Biochemist: How does an antibody grip a site made largely of charged side chains, amides and exposed loop backbone, all of which water already satisfies? That is the problem on the death domain of rat tumor necrosis factor receptor superfamily member 6, or Fas.

The target sequence is: NKYIWRTAEKMKICDAKKFARQHKIPESKIDEIEHNSPQDAAEQKIQLLQCWYQSHGKTGACQALIQGLRKANRCDIAEEIQAMV

The starting antibody Fv is: VH: EVQLQESGPSLVKPSQTLSLTCSVTGDLVASKSWSWIRKFPGNKLEYMGYINPLGFTFYHPSLKSRISITRDTSKNQHYLQLSSVTTEDTATYYCANLAGSYWGEGTLVTVSA VL: DIVLTQSPATLSVTPGDSVSLSCRASQSIDNVLHWYQQKSHESPRLLIKYASQSVSGIPSRFSGSGSGTDFTLSINSVETEDFGMYFCQQTEHLLRTFGGGTKLEIK

The two are predicted to dock like this:
Amino acid sequence: NKYIWRTAEKMKICDAKKFARQHKIPESKIDEIEHNSPQDAAEQKIQLLQCWYQSHGKTGACQALIQGLRKANRCDIAEEIQAMV
Amino acid sequence: EVQLQESGPSLVKPSQTLSLTCSVTGDLVASKSWSWIRKFPGNKLEYMGYINPLGFTFYHPSLKSRISITRDTSKNQHYLQLSSVTTEDTATYYCANLAGSYWGEGTLVTVSA
Amino acid sequence: DIVLTQSPATLSVTPGDSVSLSCRASQSIDNVLHWYQQKSHESPRLLIKYASQSVSGIPSRFSGSGSGTDFTLSINSVETEDFGMYFCQQTEHLLRTFGGGTKLEIK
Repeated sequence: NKYIWRTAEKMKICDAKKFARQHKIPESKIDEIEHNSPQDAAEQKIQLLQCWYQSHGKTGACQALIQGLRKANRCDIAEEIQAMV
Repeated sequence: EVQLQESGPSLVKPSQTLSLTCSVTGDLVASKSWSWIRKFPGNKLEYMGYINPLGFTFYHPSLKSRISITRDTSKNQHYLQLSSVTTEDTATYYCANLAGSYWGEGTLVTVSA
Repeated sequence: DIVLTQSPATLSVTPGDSVSLSCRASQSIDNVLHWYQQKSHESPRLLIKYASQSVSGIPSRFSGSGSGTDFTLSINSVETEDFGMYFCQQTEHLLRTFGGGTKLEIK
């Protein structure tokens, strides 16, 4: 999904973890992703967003992503993704 | 101990598809992210792309129309295909884990008529 | 599109010298820069990860420093086995990029 790649490109790792927690991704899953890709923030961000997308599904995913980015205090990224729609 | 080994042809004709296999032992291909990197004559390294545990891929933008990275988790292998090759694709090709802590030995692929 | 500029292109040293290799990024990559060594006919070998973190099995004479855009690999008391190519790589961005390399040679 191109929106996941563009979002991950702009996020800090702390933003991605905040996004994941806001969407009920358990801490155990976040820890698993960190263990599987230790210290690789770029890949951890990708896997956090992909884990969210797989649990959310296709319907309304882009708007949910934009909404979650706003809640994670990354309105700048949210507006960039909005402009791509 | 994680080990990676590239295999495939060492000579490919222009316009053909370059196909390489990376065989992995000591870890599960399905659980990690895996990269292809090439080194051109003149010691220039280019990151070609990777595949992650969810099966998603990222490709170098200049290669996007010609590259495919795939995997077969039952054989514990991942693959590079590069179509429509030219002599400018002559390079040593490496597979590696995404972290760069394990690399294959590399395989020289020459594209020549 | 992160360009990594390595300098010098070639560094000639006598075994026992201490040297510093530079890598400059075209924009901030925080500390997400890694250093590799590649000797003739070998695969790249990870020396330093995340600017300054040691890697198991790498001699302690290799160390790294820097953050943001300016990074340095230091080799304290170069040994004959250290001659070869050195590359920096950033992985902060999805398109992971390498520097052009520094050749460390004997003289």

Structural biologist: It has to replace that water with well-placed partners. The structures and binding effects here are all model predictions, so experiments might show something different. Numbering runs sequentially along each chain, without an antibody scheme.

At the start, heavy Ser33 and Tyr50 hydrogen-bond to target Glu43, and heavy Asn52, Leu54 and Phe56 gather around target Gln50. Light Tyr50 meets the target loop at Gln39 and Asp40, light Arg96 forms a salt bridge with that aspartate, and light Leu94 rests against target Trp5 and Ile46.

Biochemist: What does heavy lysine 32 to leucine do, in CDR-H1?

Structural biologist: The mutant ranks worse, so we keep the starting design. The lysine only grazes target Asn36, and the leucine cannot be placed reliably, which leaves the loss unexplained.

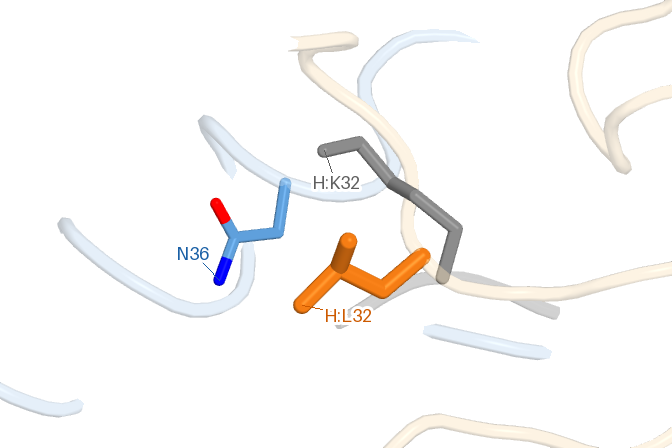
Heavy lysine 32 to leucine near target Asn36, with the old side chain gray, the new one orange and target residues blue. Throughout, dashed lines are the polar contacts of just the one model drawn; a bond that most other predictions lack is treated as absent in the text.

Biochemist: And heavy glycine 100 to lysine, in CDR-H3?

Structural biologist: Predicted affinity rises sharply, and this becomes the running best. Glycine has no stable contact, whereas lysine lies against target Pro38. Heavy Ala99 now touches target Ser37, light Asp30 reaches target Lys12, and light His34 replaces light Tyr50 in bonding to the backbone of target Gln39. Heavy Leu98 leaves target Glu43. I infer that the long, flexible side chain helps reseat the antibody on the loop, and its positive charge may suit the acidic neighborhood.

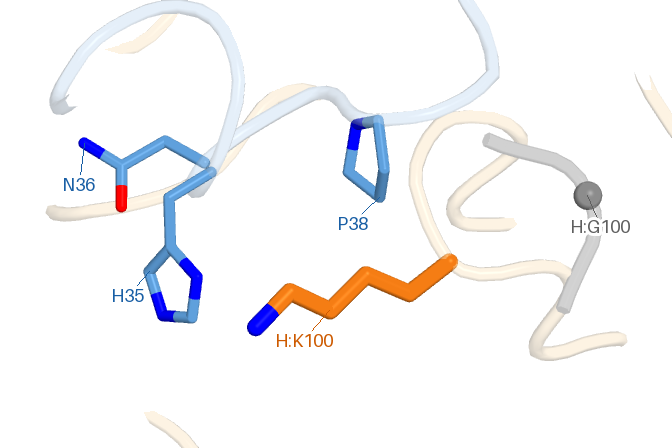
Heavy glycine 100 to lysine near target His35, Asn36 and Pro38, with the old binder laid onto the new pose.

Biochemist: What about its neighbor, heavy alanine 99 to glycine?

Structural biologist: That is predicted to boost binding, and it carries forward. The contact with target Ser37 goes, but the backbone-to-backbone hydrogen bond with target Gln39 stays. Removing the methyl group may give the two backbones more room or freedom to meet comfortably.

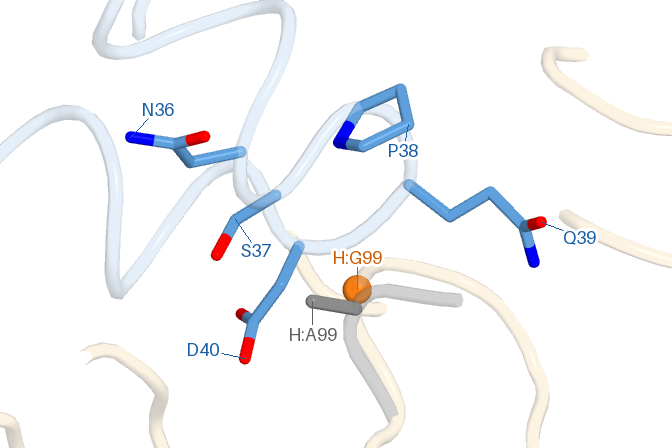
Heavy alanine 99 to glycine beside target residues Asn36 through Asp40.

Biochemist: Suppose we combine heavy phenylalanine 56 to glutamate, heavy leucine 98 to serine, light serine 28 to threonine and light aspartate 30 to valine.

Structural biologist: The prediction is about level, so the running best stands. Heavy Ser98 gains a hydrogen bond to target Asp40, but heavy Gly99 loses its bond to target Gln39. Heavy Glu56 keeps target Trp5 and lets go of Gln50. Light Val30 touches target Lys12 without the former salt bridge, and light position 28 still only skims that lysine. Gains and losses may cancel, though I cannot separate them.

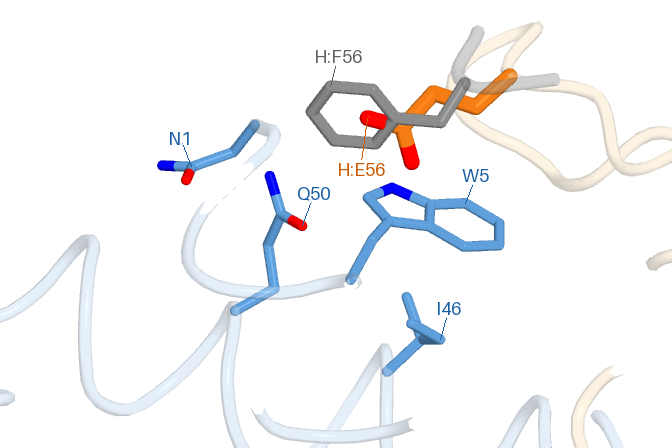
Heavy phenylalanine 56 to glutamate, with target Asn1, Trp5, Ile46 and Gln50.

Biochemist: How does light leucine 94 to tyrosine fare, in CDR-L3?

Structural biologist: It comes out behind in the prediction and is dropped. Leucine fits against target Trp5, Glu9 and Ile46, while tyrosine keeps only the first two. Nearby, light Glu92 loses its contacts with target Lys12 and Ile13. The bigger, flatter ring probably fits this partly nonpolar patch less well and disturbs its own loop.

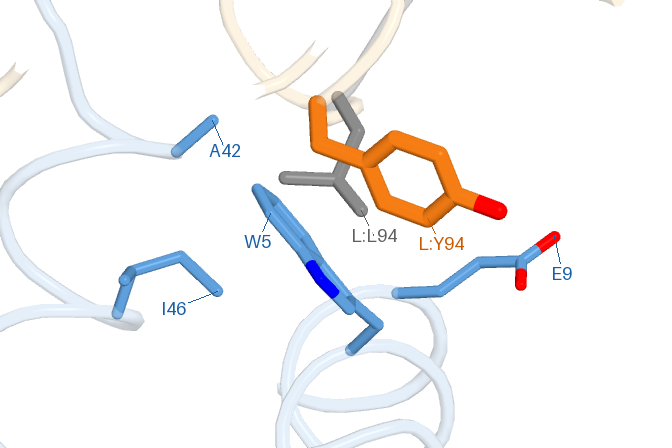
Light leucine 94 to tyrosine, with target Trp5, Glu9, Ala42 and Ile46.

Biochemist: And heavy asparagine 52 to proline, in CDR-H2?

Structural biologist: Predicted affinity hardly moves, and asparagine stays. Its amide hydrogen-bonds to target Glu43, which proline merely brushes, and heavy Ser33 also loses its packing there. That bond seems dispensable, perhaps because the glutamate has other partners.

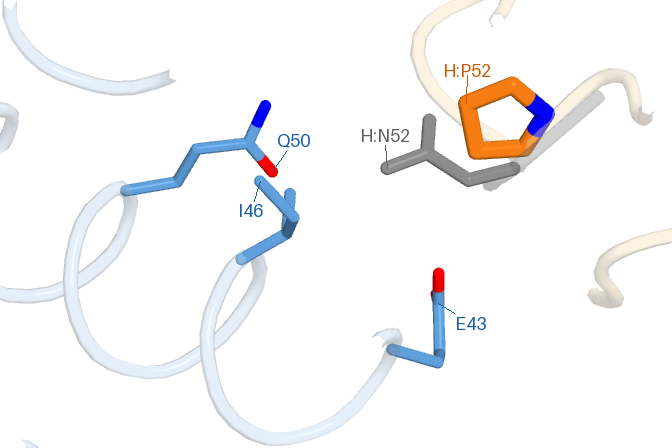
Heavy asparagine 52 to proline, with target Glu43, Ile46 and Gln50.

Biochemist: What comes of heavy lysine 32 to asparagine, heavy serine 33 to proline, heavy leucine 98 to isoleucine and light histidine 93 to arginine together?

Structural biologist: The predicted effect is positive, and all four enter the running best. Heavy Ile98 packs against target Asp40 and bonds through its backbone to target Gln39, both of which leucine scarcely reaches. Light Arg93 turns a glancing contact with target Glu9 into a firm one. Heavy Pro33 still rests on target Glu43, without serine's hydrogen bond, and heavy Asn32 remains marginal at target Asn36.

Elsewhere, light Ser28 gains a hydrogen bond to target Lys12 and light Thr91 a backbone bond to target Ala41, while heavy Lys100 leaves target Pro38 but still touches Asn36. Proline and the beta-branched isoleucine might steady their loops, but no single mutation can take the credit.

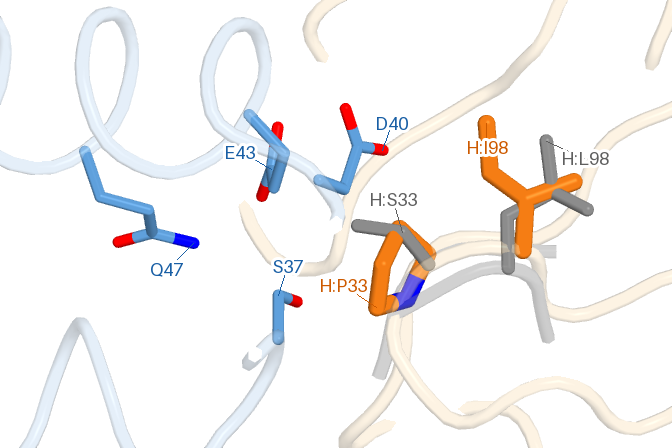
Heavy serine 33 to proline and heavy leucine 98 to isoleucine, with target Ser37, Asp40, Glu43 and Gln47.

Biochemist: Now take proline 33 to serine, leucine 54 to tyrosine, glycine 99 to alanine and lysine 100 to methionine, all in the heavy chain.

Structural biologist: This mutant ranks far worse and is set aside. Heavy Ser33 recovers its hydrogen bond to target Glu43, heavy Tyr54 extends from target Gln50 to Gln47 and Gln54, and heavy Ala99 presses on target Pro38 and Gln39. However, heavy Met100 loses lysine's hold on target Asn36, and the light chain sheds contacts with target Lys12 and Ala41. The earlier single mutants make me suspect heavy positions 99 and 100, though this combination cannot prove it. New contacts alone do not make a better design.

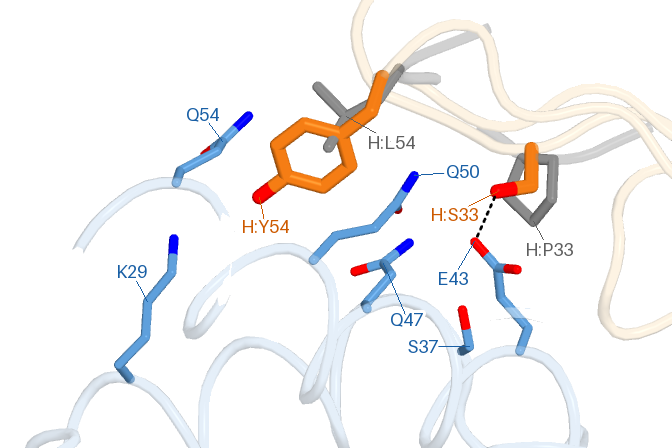
Heavy leucine 54 to tyrosine and heavy proline 33 to serine, with target residues including Glu43, Gln47, Gln50 and Gln54.

Biochemist: What about heavy phenylalanine 56 to tryptophan, in CDR-H2?

Structural biologist: It ranks about the same and is not adopted. Phenylalanine lies on target Trp5 and Ile46, while the larger indole covers target Asn1, Ile4, Trp5 and Gln50. Light Ser28 and Thr91 each lose a hydrogen bond, which may offset the wider coverage.

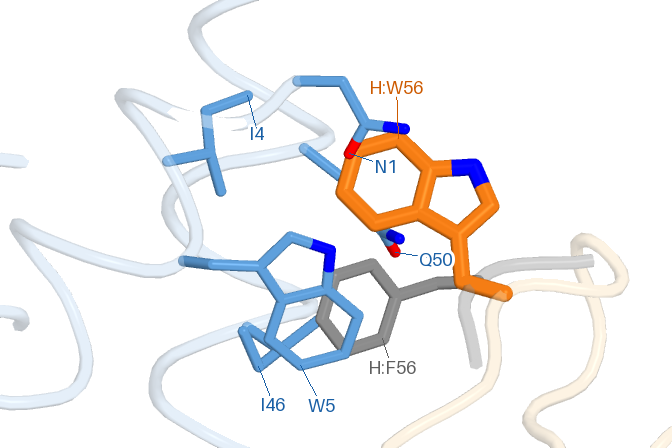
Heavy phenylalanine 56 to tryptophan, with target Asn1, Ile4, Trp5, Ile46 and Gln50.

Biochemist: And heavy lysine 100 to tyrosine?

Structural biologist: Predicted affinity falls steeply, so lysine stays. Where lysine leans on target Asn36, tyrosine finds no lasting partner. Heavy Gly99 loses its backbone bond to target Gln39, and light Ser28 and Glu92 lose contacts with target Lys12. Bulk alone therefore seems insufficient here, and lysine's flexibility, charge or both probably matter.

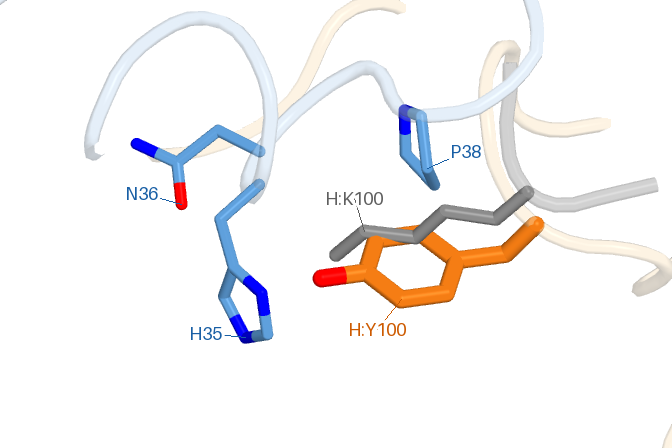
Heavy lysine 100 to tyrosine, with target His35, Asn36 and Pro38.

Biochemist: What happens with heavy glycine 99 to aspartate?

Structural biologist: It is predicted to diminish binding greatly, and glycine is retained. Aspartate hydrogen-bonds to target Ser37 and to the backbone of Gln39 and Asp40, but the direct bond between the backbones disappears, and heavy Lys100 comes off target Asn36. The new carboxylate also sits close to that of target Asp40. Repulsion and the cost of stripping water from a charge probably outweigh the added bonds.

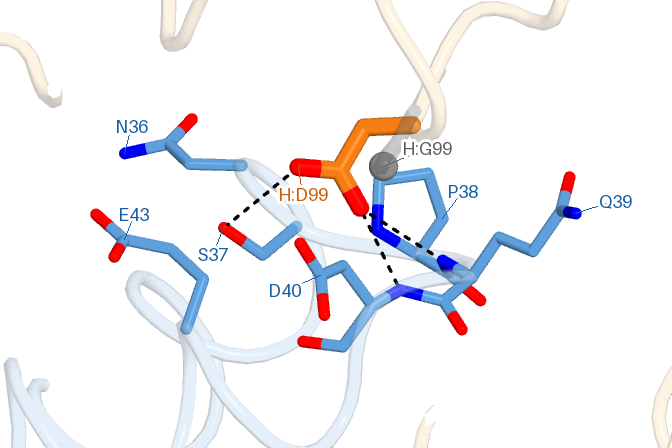
Heavy glycine 99 to aspartate, with target Asn36 through Asp40 and Glu43.

Biochemist: How about heavy tyrosine 50 to arginine, in CDR-H2?

Structural biologist: The predicted effect is neutral, leaving the running best unchanged. Tyrosine's hydrogen bond and packing with target Glu43 give way to a salt bridge, and light Arg96 pairs with that glutamate too. Heavy Phe56 shifts from target Ile46 to Gln50. Salt bridges compete with hydration, which may be why they offer no net advantage here.

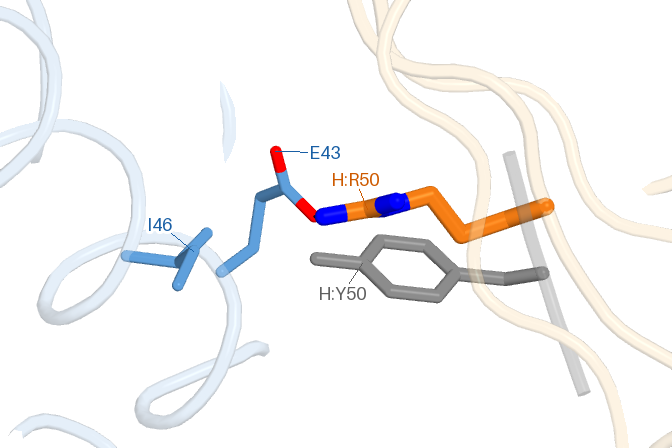
Heavy tyrosine 50 to arginine, with target Glu43 and Ile46.

Biochemist: And light glutamate 92 to proline, in CDR-L3?

Structural biologist: The two come out roughly even in the prediction, so glutamate remains. Proline keeps the backbone hydrogen bond to target Lys45 but gives up the salt bridge to it, along with contacts to target Lys12 and Ile13. Some light-chain contacts with target Ala41 go too. The contacts do not explain why this costs so little.

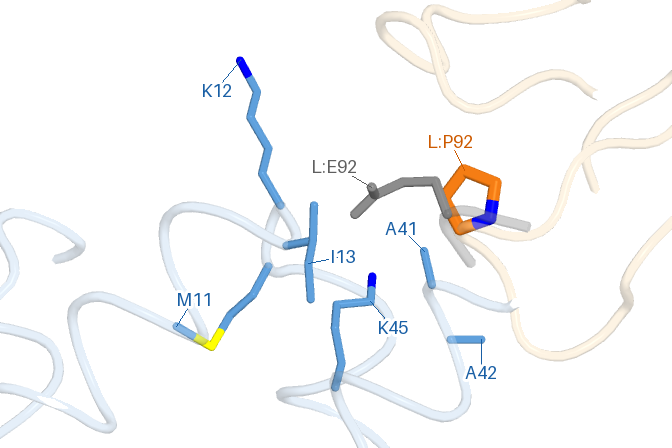
Light glutamate 92 to proline, with target residues including Lys12, Ile13, Ala41 and Lys45.

Biochemist: What does heavy phenylalanine 56 to tyrosine do?

Structural biologist: Predicted binding is essentially unchanged, and we keep phenylalanine. The ring trades target Trp5 and Ile46 for Asn1 and Gln50, adding a hydrogen bond to Asn1, while light Ser28 and Thr91 each lose one. This surface appears to accept several aromatic arrangements.

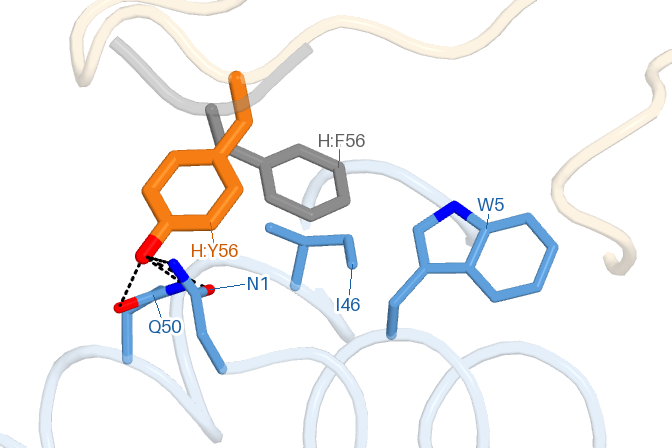
Heavy phenylalanine 56 to tyrosine, with target Asn1, Trp5, Ile46 and Gln50.

Biochemist: And if heavy phenylalanine 56 to tyrosine comes with light aspartate 30 to leucine, light glutamate 92 to aspartate and light arginine 96 to proline?

Structural biologist: The predicted effect is negative, so none is kept. Light Leu30 touches target Lys12 but cannot pair with its charge, the shorter light Asp92 retains only the backbone bond to target Lys45, and light Pro96 abandons target Asp40. Heavy Tyr56 lies on target Trp5 and Gln50, and heavy Asn52 loses target Glu43. Since the tyrosine is neutral alone, I suspect the light-chain mutations and their lost salt bridges, without being able to single one out.

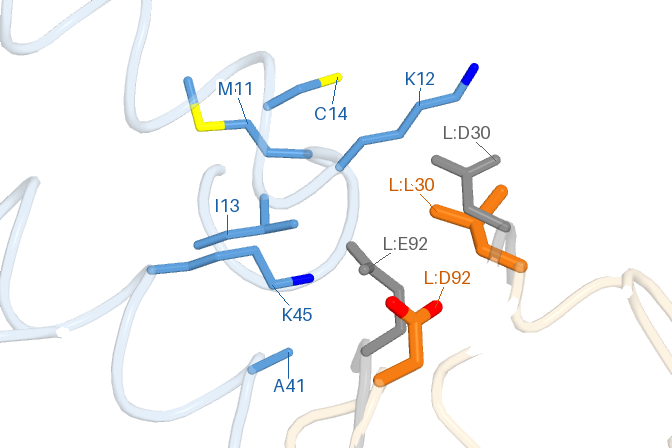
Light glutamate 92 to aspartate and light aspartate 30 to leucine, with target residues including Lys12, Ile13 and Lys45.

Biochemist: Which design is best overall?

Structural biologist: The one carrying heavy Asn32, Pro33, Ile98, Gly99 and Lys100 with light Arg93. It ranks far better than the start, and its interface is predicted with confidence.

Its sequences are: VH: EVQLQESGPSLVKPSQTLSLTCSVTGDLVASNPWSWIRKFPGNKLEYMGYINPLGFTFYHPSLKSRISITRDTSKNQHYLQLSSVTTEDTATYYCANIGKSYWGEGTLVTVSA VL: DIVLTQSPATLSVTPGDSVSLSCRASQSIDNVLHWYQQKSHESPRLLIKYASQSVSGIPSRFSGSGSGTDFTLSINSVETEDFGMYFCQQTERLLRTFGGGTKLEIK

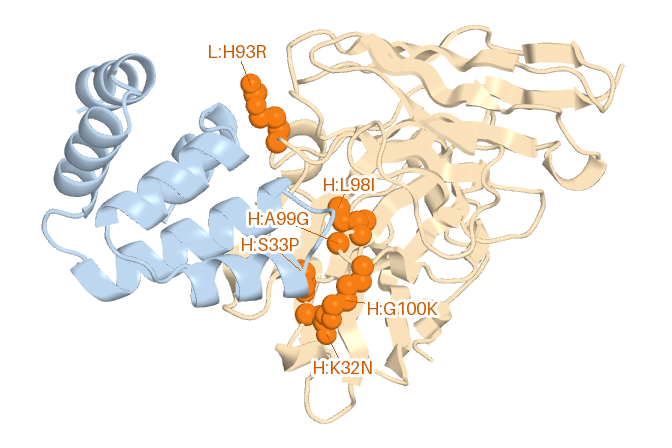
The final complex, with the target pale blue, the binder pale orange and side chains that differ from the start as orange spheres.

Biochemist: So what does this target want from a binder?

Structural biologist: The predictions favor a close fit to the target stretch from Asn36 to Ala41. The clearest preferences are a long, flexible, positive lysine at heavy 100 and a glycine at heavy 99 that bonds backbone to backbone with target Gln39. Heavy Ile98 and light His34, Tyr36, Leu46, Tyr50 and Thr91 complete that fit, although isoleucine is favored only as part of a group and those light residues are untested.

Around this core, the predictions favor an aliphatic leucine at light 94 against target Ile46. They also support keeping the complementary charges of light Asp30, Glu92 and Arg96 as a set, facing target Lys12, Lys45 and Asp40, though the glutamate alone is replaceable. Heavy 50, 52 and 56 tolerate the single mutations tried without gaining from them. What the predictions disfavor is a side chain at heavy 99, especially an acidic one, glycine or tyrosine at heavy 100, and a bulky tyrosine at light 94.